# Varying a minibinder against a bacterial alpha/beta hydrolase

The target is a bacterial alpha/beta hydrolase: MNENSIQGFVKSKEWNLQYIIEGQGPDVFVIGSALYYDRTFSKEIRKHCRMIFVDHRGYAGGSSSTKKEDFSLDIILEDMELVRNELGLGKIILVGHSGHGYMALEYAKKYPQNVSHLILMCLTPDLSKKSHELIQSHFQETASEDRKKYFEKRMSKLTEAIAKDPKNAFRIFNIFSGAKSWFDFKYDSDKLWEGIEVNTAMFDHVWGEVFRDIDIKIDLEKIKIPVYLALGRYDYLMPPAYLWDPILPLFADLKIQFFEKSGHTPQLEEPEEFDSAVLSWLKEKKAL

The starting design is a 64-residue minibinder: MIDADAIFILVVIHNKLNPEKNFSDEEISELADIVISIYRIFFGPVSDVNREELRKYVDEELAK

The two are predicted to dock like this:
Amino acid sequence: MNENSIQGFVKSKEWNLQYIIEGQGPDVFVIGSALYYDRTFSKEIRKHCRMIFVDHRGYAGGSSSTKKEDFSLDIILEDMELVRNELGLGKIILVGHSGHGYMALEYAKKYPQNVSHLILMCLTPDLSKKSHELIQSHFQETASEDRKKYFEKRMSKLTEAIAKDPKNAFRIFNIFSGAKSWFDFKYDSDKLWEGIEVNTAMFDHVWGEVFRDIDIKIDLEKIKIPVYLALGRYDYLMPPAYLWDPILPLFADLKIQFFEKSGHTPQLEEPEEFDSAVLSWLKEKKAL
Amino acid sequence: MIDADAIFILVVIHNKLNPEKNFSDEEISELADIVISIYRIFFGPVSDVNREELRKYVDEELAK
Repeated sequence: MNENSIQGFVKSKEWNLQYIIEGQGPDVFVIGSALYYDRTFSKEIRKHCRMIFVDHRGYAGGSSSTKKEDFSLDIILEDMELVRNELGLGKIILVGHSGHGYMALEYAKKYPQNVSHLILMCLTPDLSKKSHELIQSHFQETASEDRKKYFEKRMSKLTEAIAKDPKNAFRIFNIFSGAKSWFDFKYDSDKLWEGIEVNTAMFDHVWGEVFRDIDIKIDLEKIKIPVYLALGRYDYLMPPAYLWDPILPLFADLKIQFFEKSGHTPQLEEPEEFDSAVLSWLKEKKAL
Repeated sequence: MIDADAIFILVVIHNKLNPEKNFSDEEISELADIVISIYRIFFGPVSDVNREELRKYVDEELAK
């Protein structure tokens, strides 16, 4: 509802970090693209949570910097803290989807006093070269033949599509690689990307270098709050979920939930099941 | 196949099969860089390659 939605910007140097706020209840801070995640979370969950969708510099307007120094992990965490303070938030329920899960996890390690609950969605504990090799073999060995054929057909057209619109290469890749992202492998995600600009240099540095080398076990003992790990059964953008097995016991309080008819985005793919599971967990952990 | 060799070869082949686009060698190289960067973001490390040698290889194969 437009009347229940608040939008604005928090300025960090040259960057205009967009936020979108909607709903009633405890503050749920979603780091990523404000526009993208506003489009993937249901209206129903906003009846129980005050959802706060927040940009990082990779999606923010105001600067076209390609300097790696502008996108360090510490800068990303400081920007998140800046937004939390500017919005007058206390302790937050923090959400990180995909690579944004590393931002959420590392924020909770750095500012443990500011996070009451942590929700990690469609994340792997390891994005090393070996894990990327496992992504490829897992897809080839376990995906249906129709999914693999559709993926190959789309990817064979990727270069032509990017050549026609190189500014939107990141968006184009996400749309064309959809057979690795969605339970419905032919789902067209184009509308999710409307009006979103992407700083590819930021993503190349942060995903391609910082997250490649990240070790989530460092300082993990600082995470004493409840953690919810949501995974999609058909998420072929991530390595096999068994990579979590030796990591799970290192969390003080962790629940893992698989969504059996979801790929990379269970909040959109199974909204009723996702909302019910997350809200039940939040109630169990005294957030509701 | 996810390495810089394969990506660059595909870009050169794409350009040769679509002559109406008439991309220069510099434009082909820039397009390959964009595609390689995207693959690196989503599929992990990609090695550097000798693009001049690969371009010659593709030219020779397509000329057969």

The site is mostly helical. Target residues Ile162, Ala163, Ala169, Phe170, Phe173, Phe203 and Trp207 offer a nonpolar surface, accompanied by polar residues such as His132, Thr159, Glu160 and Asp204. The binder meets it mainly through helix 2. Below, residues numbered above 64 are the target's, and all others are the binder's.

All structures and outcomes here are computed predictions about the interface, not measurements. Each variant is made from, and compared with, the baseline, meaning the best design so far.

## Variant 1

Problem: You need a binder at least as good as the baseline. Does I2V+Y39R clear that bar?

Solution: No, it is predicted to fall short. Tyr39 in helix 2 rests against target Leu158, while loop residue Ile2 has no steady contact. The variant cannot be placed reliably, but a charged arginine plausibly suits that nonpolar neighbor poorly.

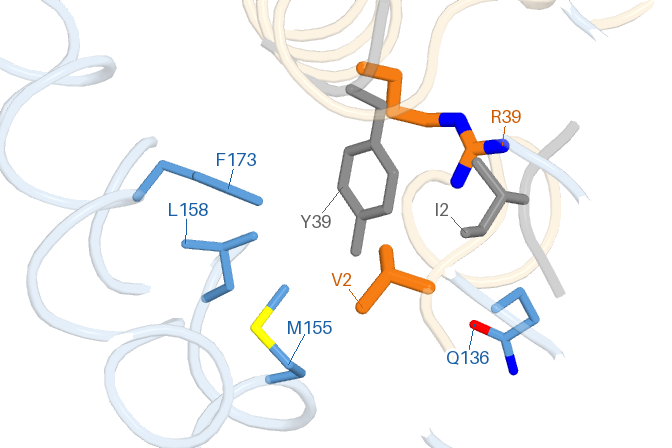
Y39R+I2V with target Met155, Leu158 and Phe173, showing old side chains in gray, new ones in orange and target residues in blue. These views use one predicted model apiece and draw its polar contacts as dashes; some don't hold up in repeat predictions, and the text doesn't count them.

## Variant 2

Problem: F42S+G44Q and the baseline bind about equally. True or false?

Solution: False; predicted binding is far worse, with no dependable pose. Phe42 in helix 2 lies against target Phe170, Phe173 and Asn174, and loop residue Gly44 grazes His132. Serine probably leaves the aromatic patch uncovered, though replacing the flexible glycine may also matter.

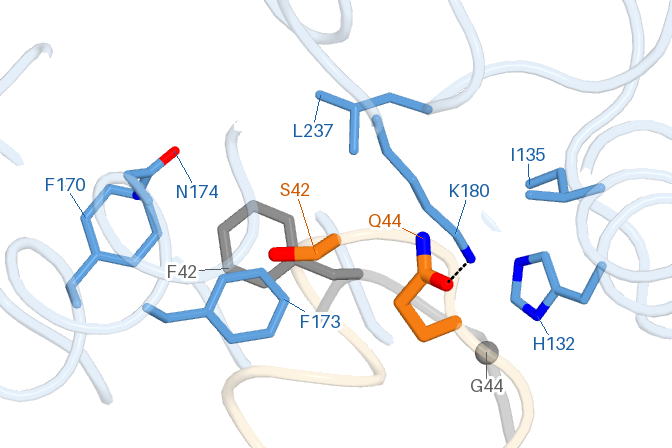
F42S+G44Q with target His132, Phe170, Phe173 and Asn174.

## Variant 3

Problem: Would V12A+L31E hurt how this binder sticks?

Solution: Yes, it is predicted to hurt badly, leaving the binder's position uncertain. Leu31 in helix 2 covers target Ile162 and Ala163, where burying a charge would likely be costly. Val12 in helix 1 has no regular target partner, but its mutation could affect the fold.

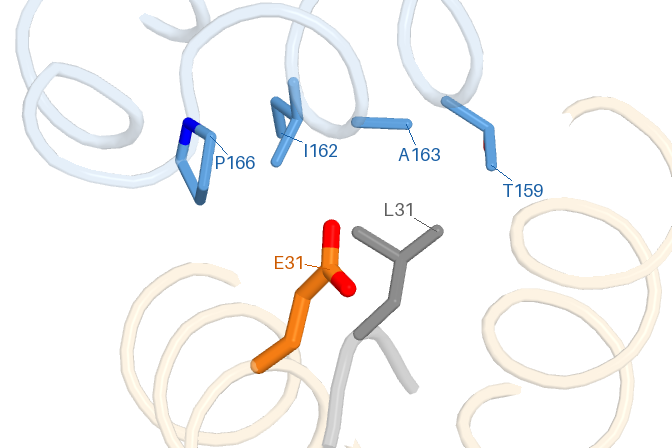
L31E with target Ile162 and Ala163.

## Variant 4

Problem: What is the likely effect of F42L?

Solution: Likely a large loss in binding. No reliable pose emerges, but this lone mutation isolates Phe42. Leucine is also hydrophobic, so target Phe170 and Phe173 seem to require the ring's size or flat shape.

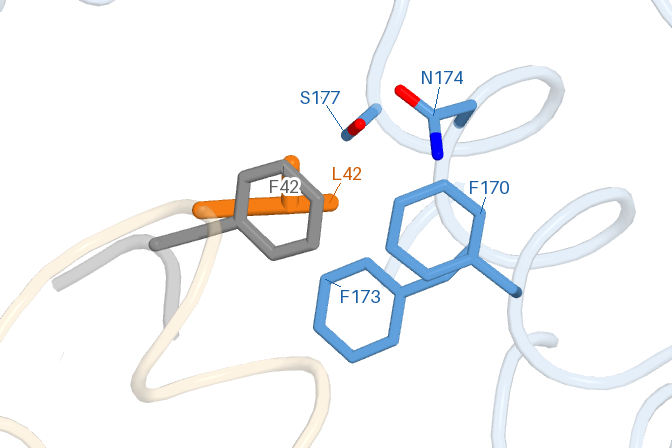
F42L with target Phe170, Phe173 and Asn174.

## Variant 5

Problem: Does I34F+F42Y outperform the baseline?

Solution: No, it is predicted to underperform severely, and its contacts are unresolved. Ile34 in helix 2 only skims target Ile162, Pro166 and Ala169. A bulky ring there, or an added hydroxyl at position 42, might crowd the interface; the effects cannot be separated.

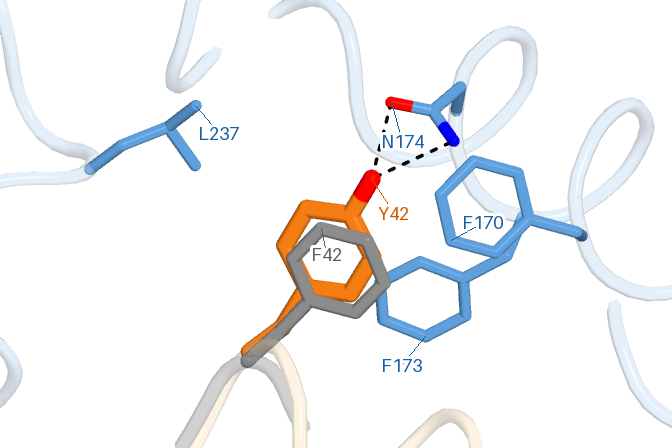
F42Y with target Phe170, Phe173 and Asn174.

## Variant 6

Problem: Is F42Q at least as good as the baseline?

Solution: No, predicted binding falls short, again without a trustworthy pose. A polar amide presumably cannot replace the ring against target Phe170 and Phe173. The contacts do not explain why glutamine costs less than leucine.

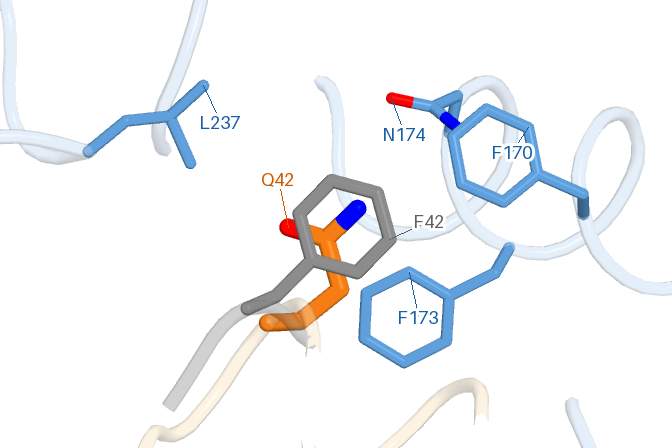
F42Q with target Phe170, Phe173 and Asn174.

## Variant 7

Problem: V11H+R40L+G44L binds about as well as the baseline. True or false?

Solution: False; it is expected to bind far worse. Arg40 in helix 2 forms a salt bridge with target Asp204, which leucine cannot make. Val11 in helix 1 and Gly44 brush Thr159 and His132, respectively, where larger residues might clash. Without a reliable complex, the cause remains open.

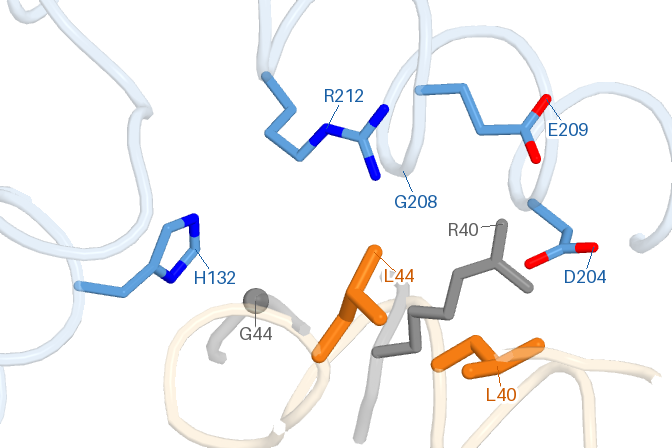
R40L+G44L with target His132 and Asp204.

## Variant 8

Problem: Would L10E+I34L hurt binding?

Solution: No, it is predicted to help, and this variant becomes the baseline. In helix 1, Leu10 has no stable contact, whereas Glu10 touches target Thr159 and hydrogen bonds to it. Leu34 turns isoleucine's glancing contacts into packing against Pro166, Ala169 and Thr200. Either the polar partnership or leucine's different branching could explain the gain.

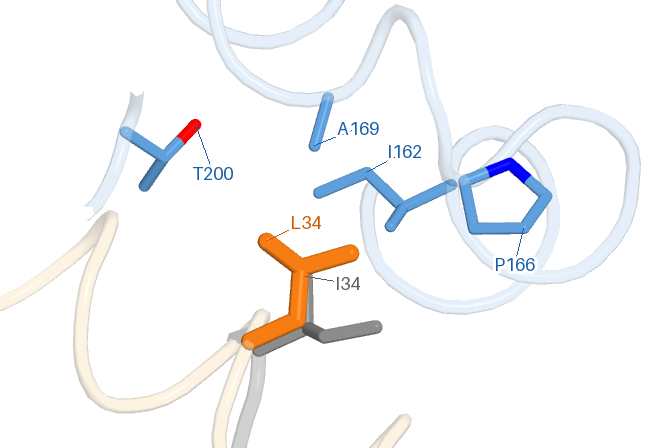
I34L with target Pro166, Ala169 and Thr200.

## Variant 9

Problem: What is the likely effect of F42L on this new baseline?

Solution: Likely a large loss again. Leu42 keeps target Phe173 but loses Phe170 and Asn174, suggesting that it underfills the space. New contacts from binder Tyr39 to Phe173 and Pro45 to His132 do not compensate.

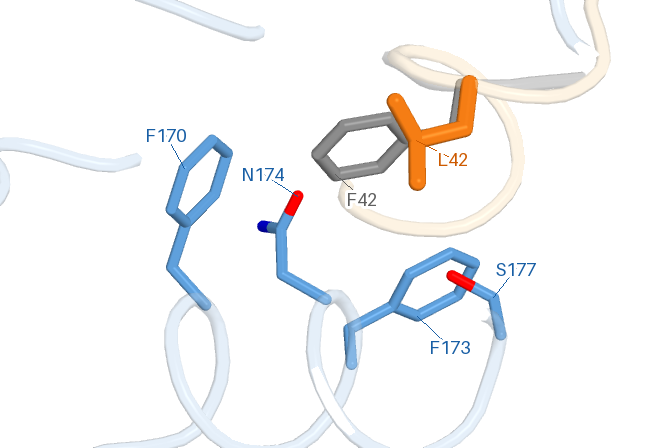
F42L with target Phe170, Phe173, Asn174 and Ser177.

## Variant 10

Problem: Does S37K+R40E outperform the baseline?

Solution: No, it underperforms in the prediction. In helix 2, Lys37 still touches target Asp204 but lacks serine's hydrogen bond, and Glu40 replaces the salt bridge with a probably repulsive negative charge. Hydrogen bonds from binder Glu10 to Thr159 and from Phe43 to His132 also disappear.

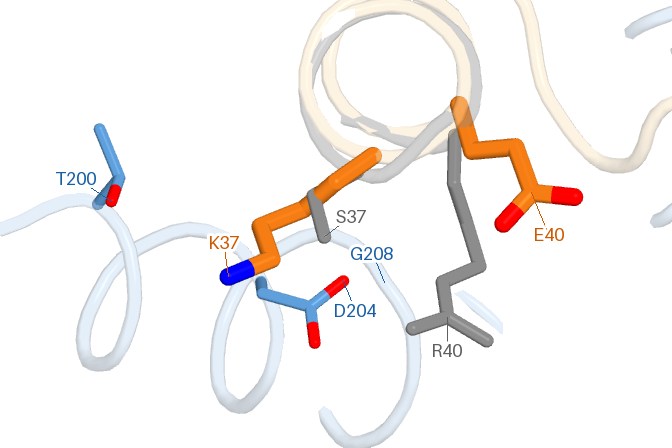
S37K+R40E with target Thr200, Asp204 and Gly208.

## Variant 11

Problem: You need to at least equal the baseline. Does Y39Q+F43L manage it?

Solution: Yes, it is predicted to match, though it is not carried forward. Gln39 gives up target Leu158. At the end of helix 2, Leu43 loses Met155 but retains Phe173 and the backbone hydrogen bond to His132, while binder Leu34 picks up Ile162. Neither ring appears essential here.

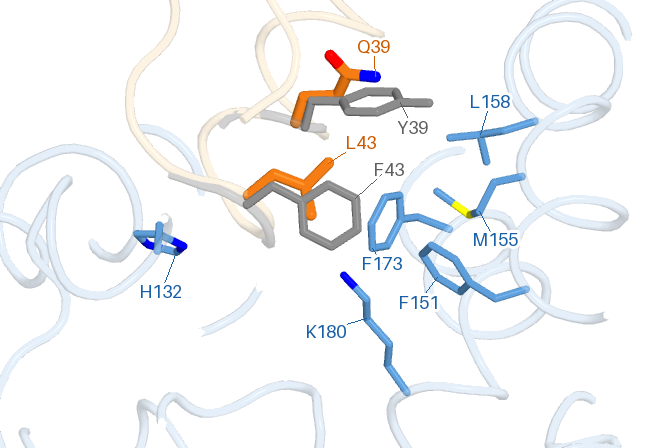
Y39Q+F43L with target His132, Met155, Leu158 and Phe173.

## Variant 12

Problem: K21F+I38L and the baseline bind about equally. True or false?

Solution: False; predicted binding improves, and both mutations are kept. Loop residue Lys21 scarcely reaches target Lys164, whereas Phe21 lies against Glu160, Ala163 and Lys164, plausibly adding buried surface while removing a like charge. Leu38 in helix 2 keeps isoleucine's partners, Ala169, Phe170 and Phe173. Other contacts shift too, with binder Arg40 gaining a hydrogen bond to Asp204's backbone and His14 leaving Glu160, so neither mutation earns sole credit.

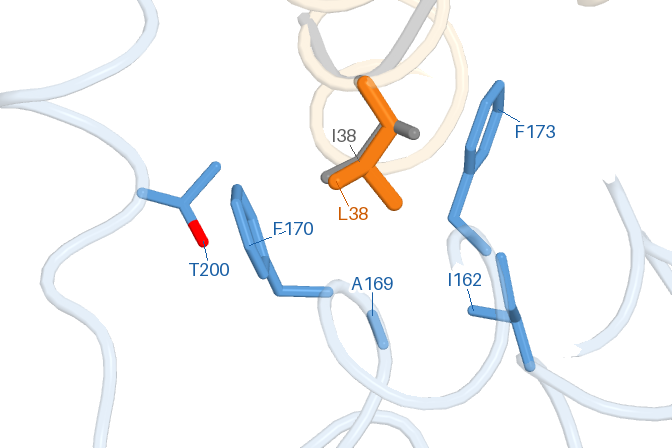
I38L with target Ala169, Phe170 and Phe173.

## Variant 13

Problem: Would L31V+R40Y hurt binding?

Solution: Yes, it is predicted to hurt. The shorter Val31 holds target Ala163 but loses Ile162. Tyr40 finds no steady partner, forfeiting arginine's salt bridges to Asp204 and Glu209 and its hydrogen bond. Lost reach and lost charge may both contribute.

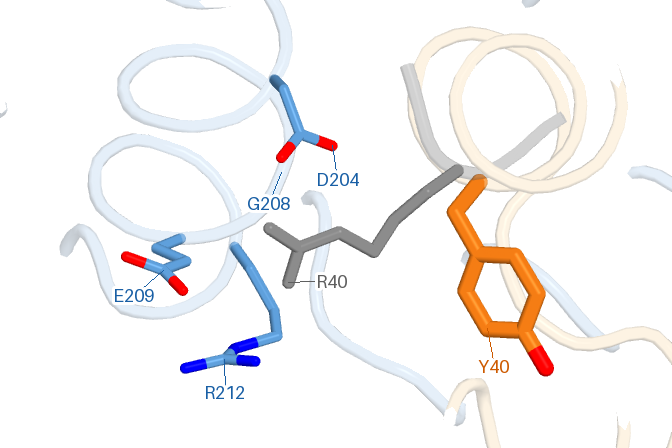
R40Y with target Asp204, Gly208 and Glu209.

## Variant 14

Problem: What is the likely effect of H14L?

Solution: A predicted gain in binding, making this the baseline. His14 in helix 1 contacts target Thr159; Leu14 also reaches Glu160. Leucine may fit better against the carbon portions of these polar residues. The gain comes even though binder Arg40 loses its hydrogen bond to Asp204's backbone and some packing.

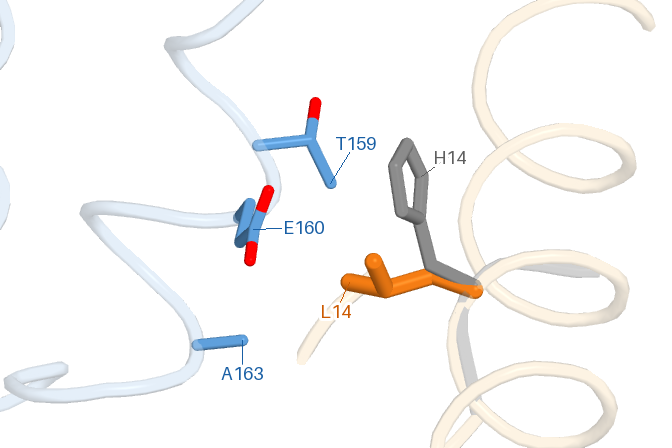
H14L with target Thr159, Glu160 and Ala163.

## Variant 15

Problem: Does E10Y+V35N+F43T outperform the baseline?

Solution: No, it is expected to underperform. Tyr10 touches target Thr159 without glutamate's hydrogen bond. Asn35 in helix 2 keeps valine's partner, Ile162, but offers it a polar group. Thr43 preserves the backbone hydrogen bond to His132 yet loses Phe151, Phe173 and Lys180. Any of these could be responsible.

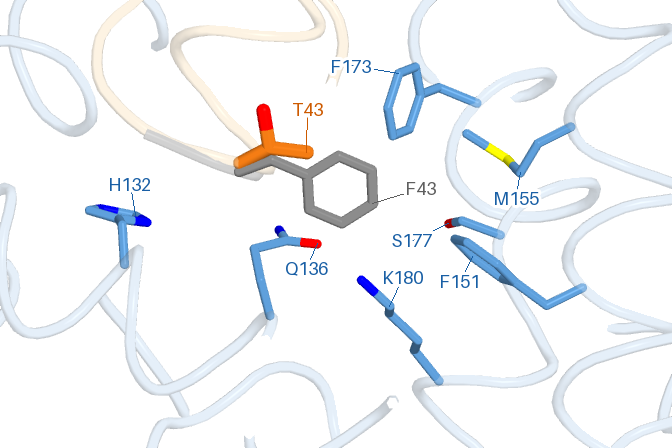
F43T with target His132, Phe151, Phe173 and Lys180.

## Variant 16

Problem: Does A4G+V35L+L54A clear the bar set by the baseline?

Solution: Yes, it is predicted to surpass the baseline, and so replaces it. Leu35 retains target Ile162 and extends to Thr159, so its extra length may help. Positions 4 in helix 1 and 54 in helix 3 lack steady target contacts before and after, but indirect effects remain possible.

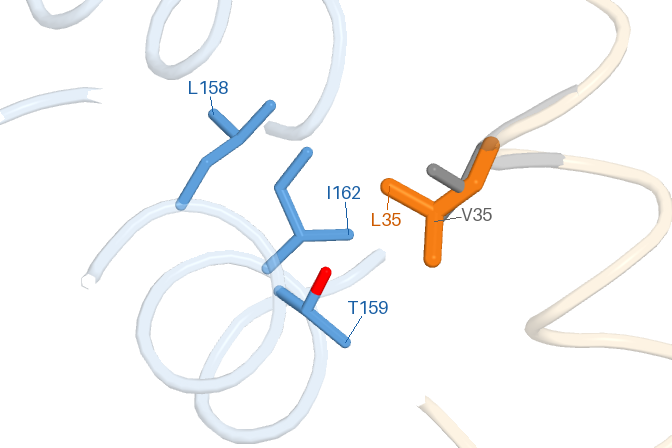
V35L with target Leu158, Thr159 and Ile162.

## Variant 17

Problem: L14S+P45Q and the baseline bind about equally. True or false?

Solution: False; modelled binding is worse. Ser14 only grazes target Thr159 and Glu160, where leucine sits snugly. In the loop, Gln45 trades proline's packing against Lys129 for faint contact with Lys129 and Arg212. Looser packing at either position could account for the loss.

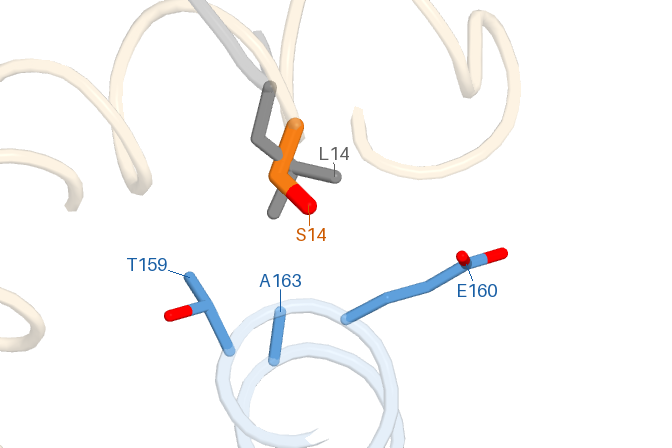
L14S with target Thr159, Glu160 and Ala163.

## What this target wants

Variant 16 ranks highest, with predicted binding far better than the start. It carries A4G+L10E+H14L+K21F+I34L+V35L+I38L+L54A.

Its sequence is: MIDGDAIFIEVVILNKLNPEFNFSDEEISELADLLISLYRIFFGPVSDVNREEARKYVDEELAK

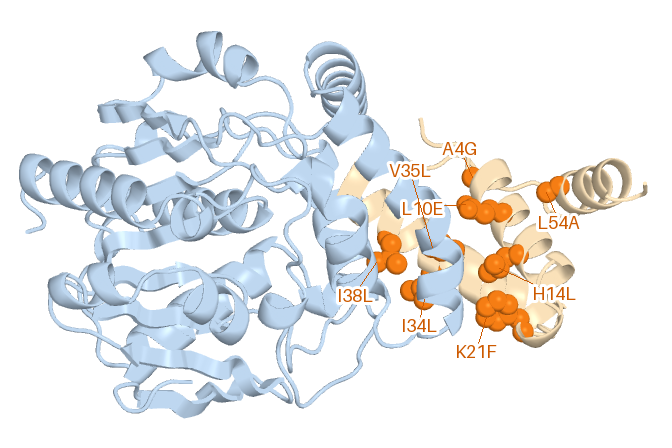
The final complex, with the target pale blue, the binder pale orange and side chains that differ from the start as orange spheres.

The predictions favor a hydrophobic face on binder helix 2. The clearest preference is for Phe42 against target Phe170, Phe173 and Asn174. Leucines at 31, 34, 35 and 38 cover the surface from Thr159 to Phe173, although each is tested only alongside other mutations. Ile41, never varied, contacts Phe170, Phe203, Asp204 and Trp207.

Around that face, they favor Ser37 and a positive Arg40 beside target Asp204, a hydrogen-bonding Glu10 beside Thr159, and nonpolar Leu14 and Phe21 along the stretch from Thr159 to Lys164. Positions 39 and 43 appear more forgiving, accepting glutamine and leucine together.

The predictions argue most directly against replacing Phe42. With less certainty, because the mutations come in combinations, they also disfavor a charged or shorter residue at 31, arginine at 39, loss of the positive charge at 40, and small polar side chains at 14, 35 or 43.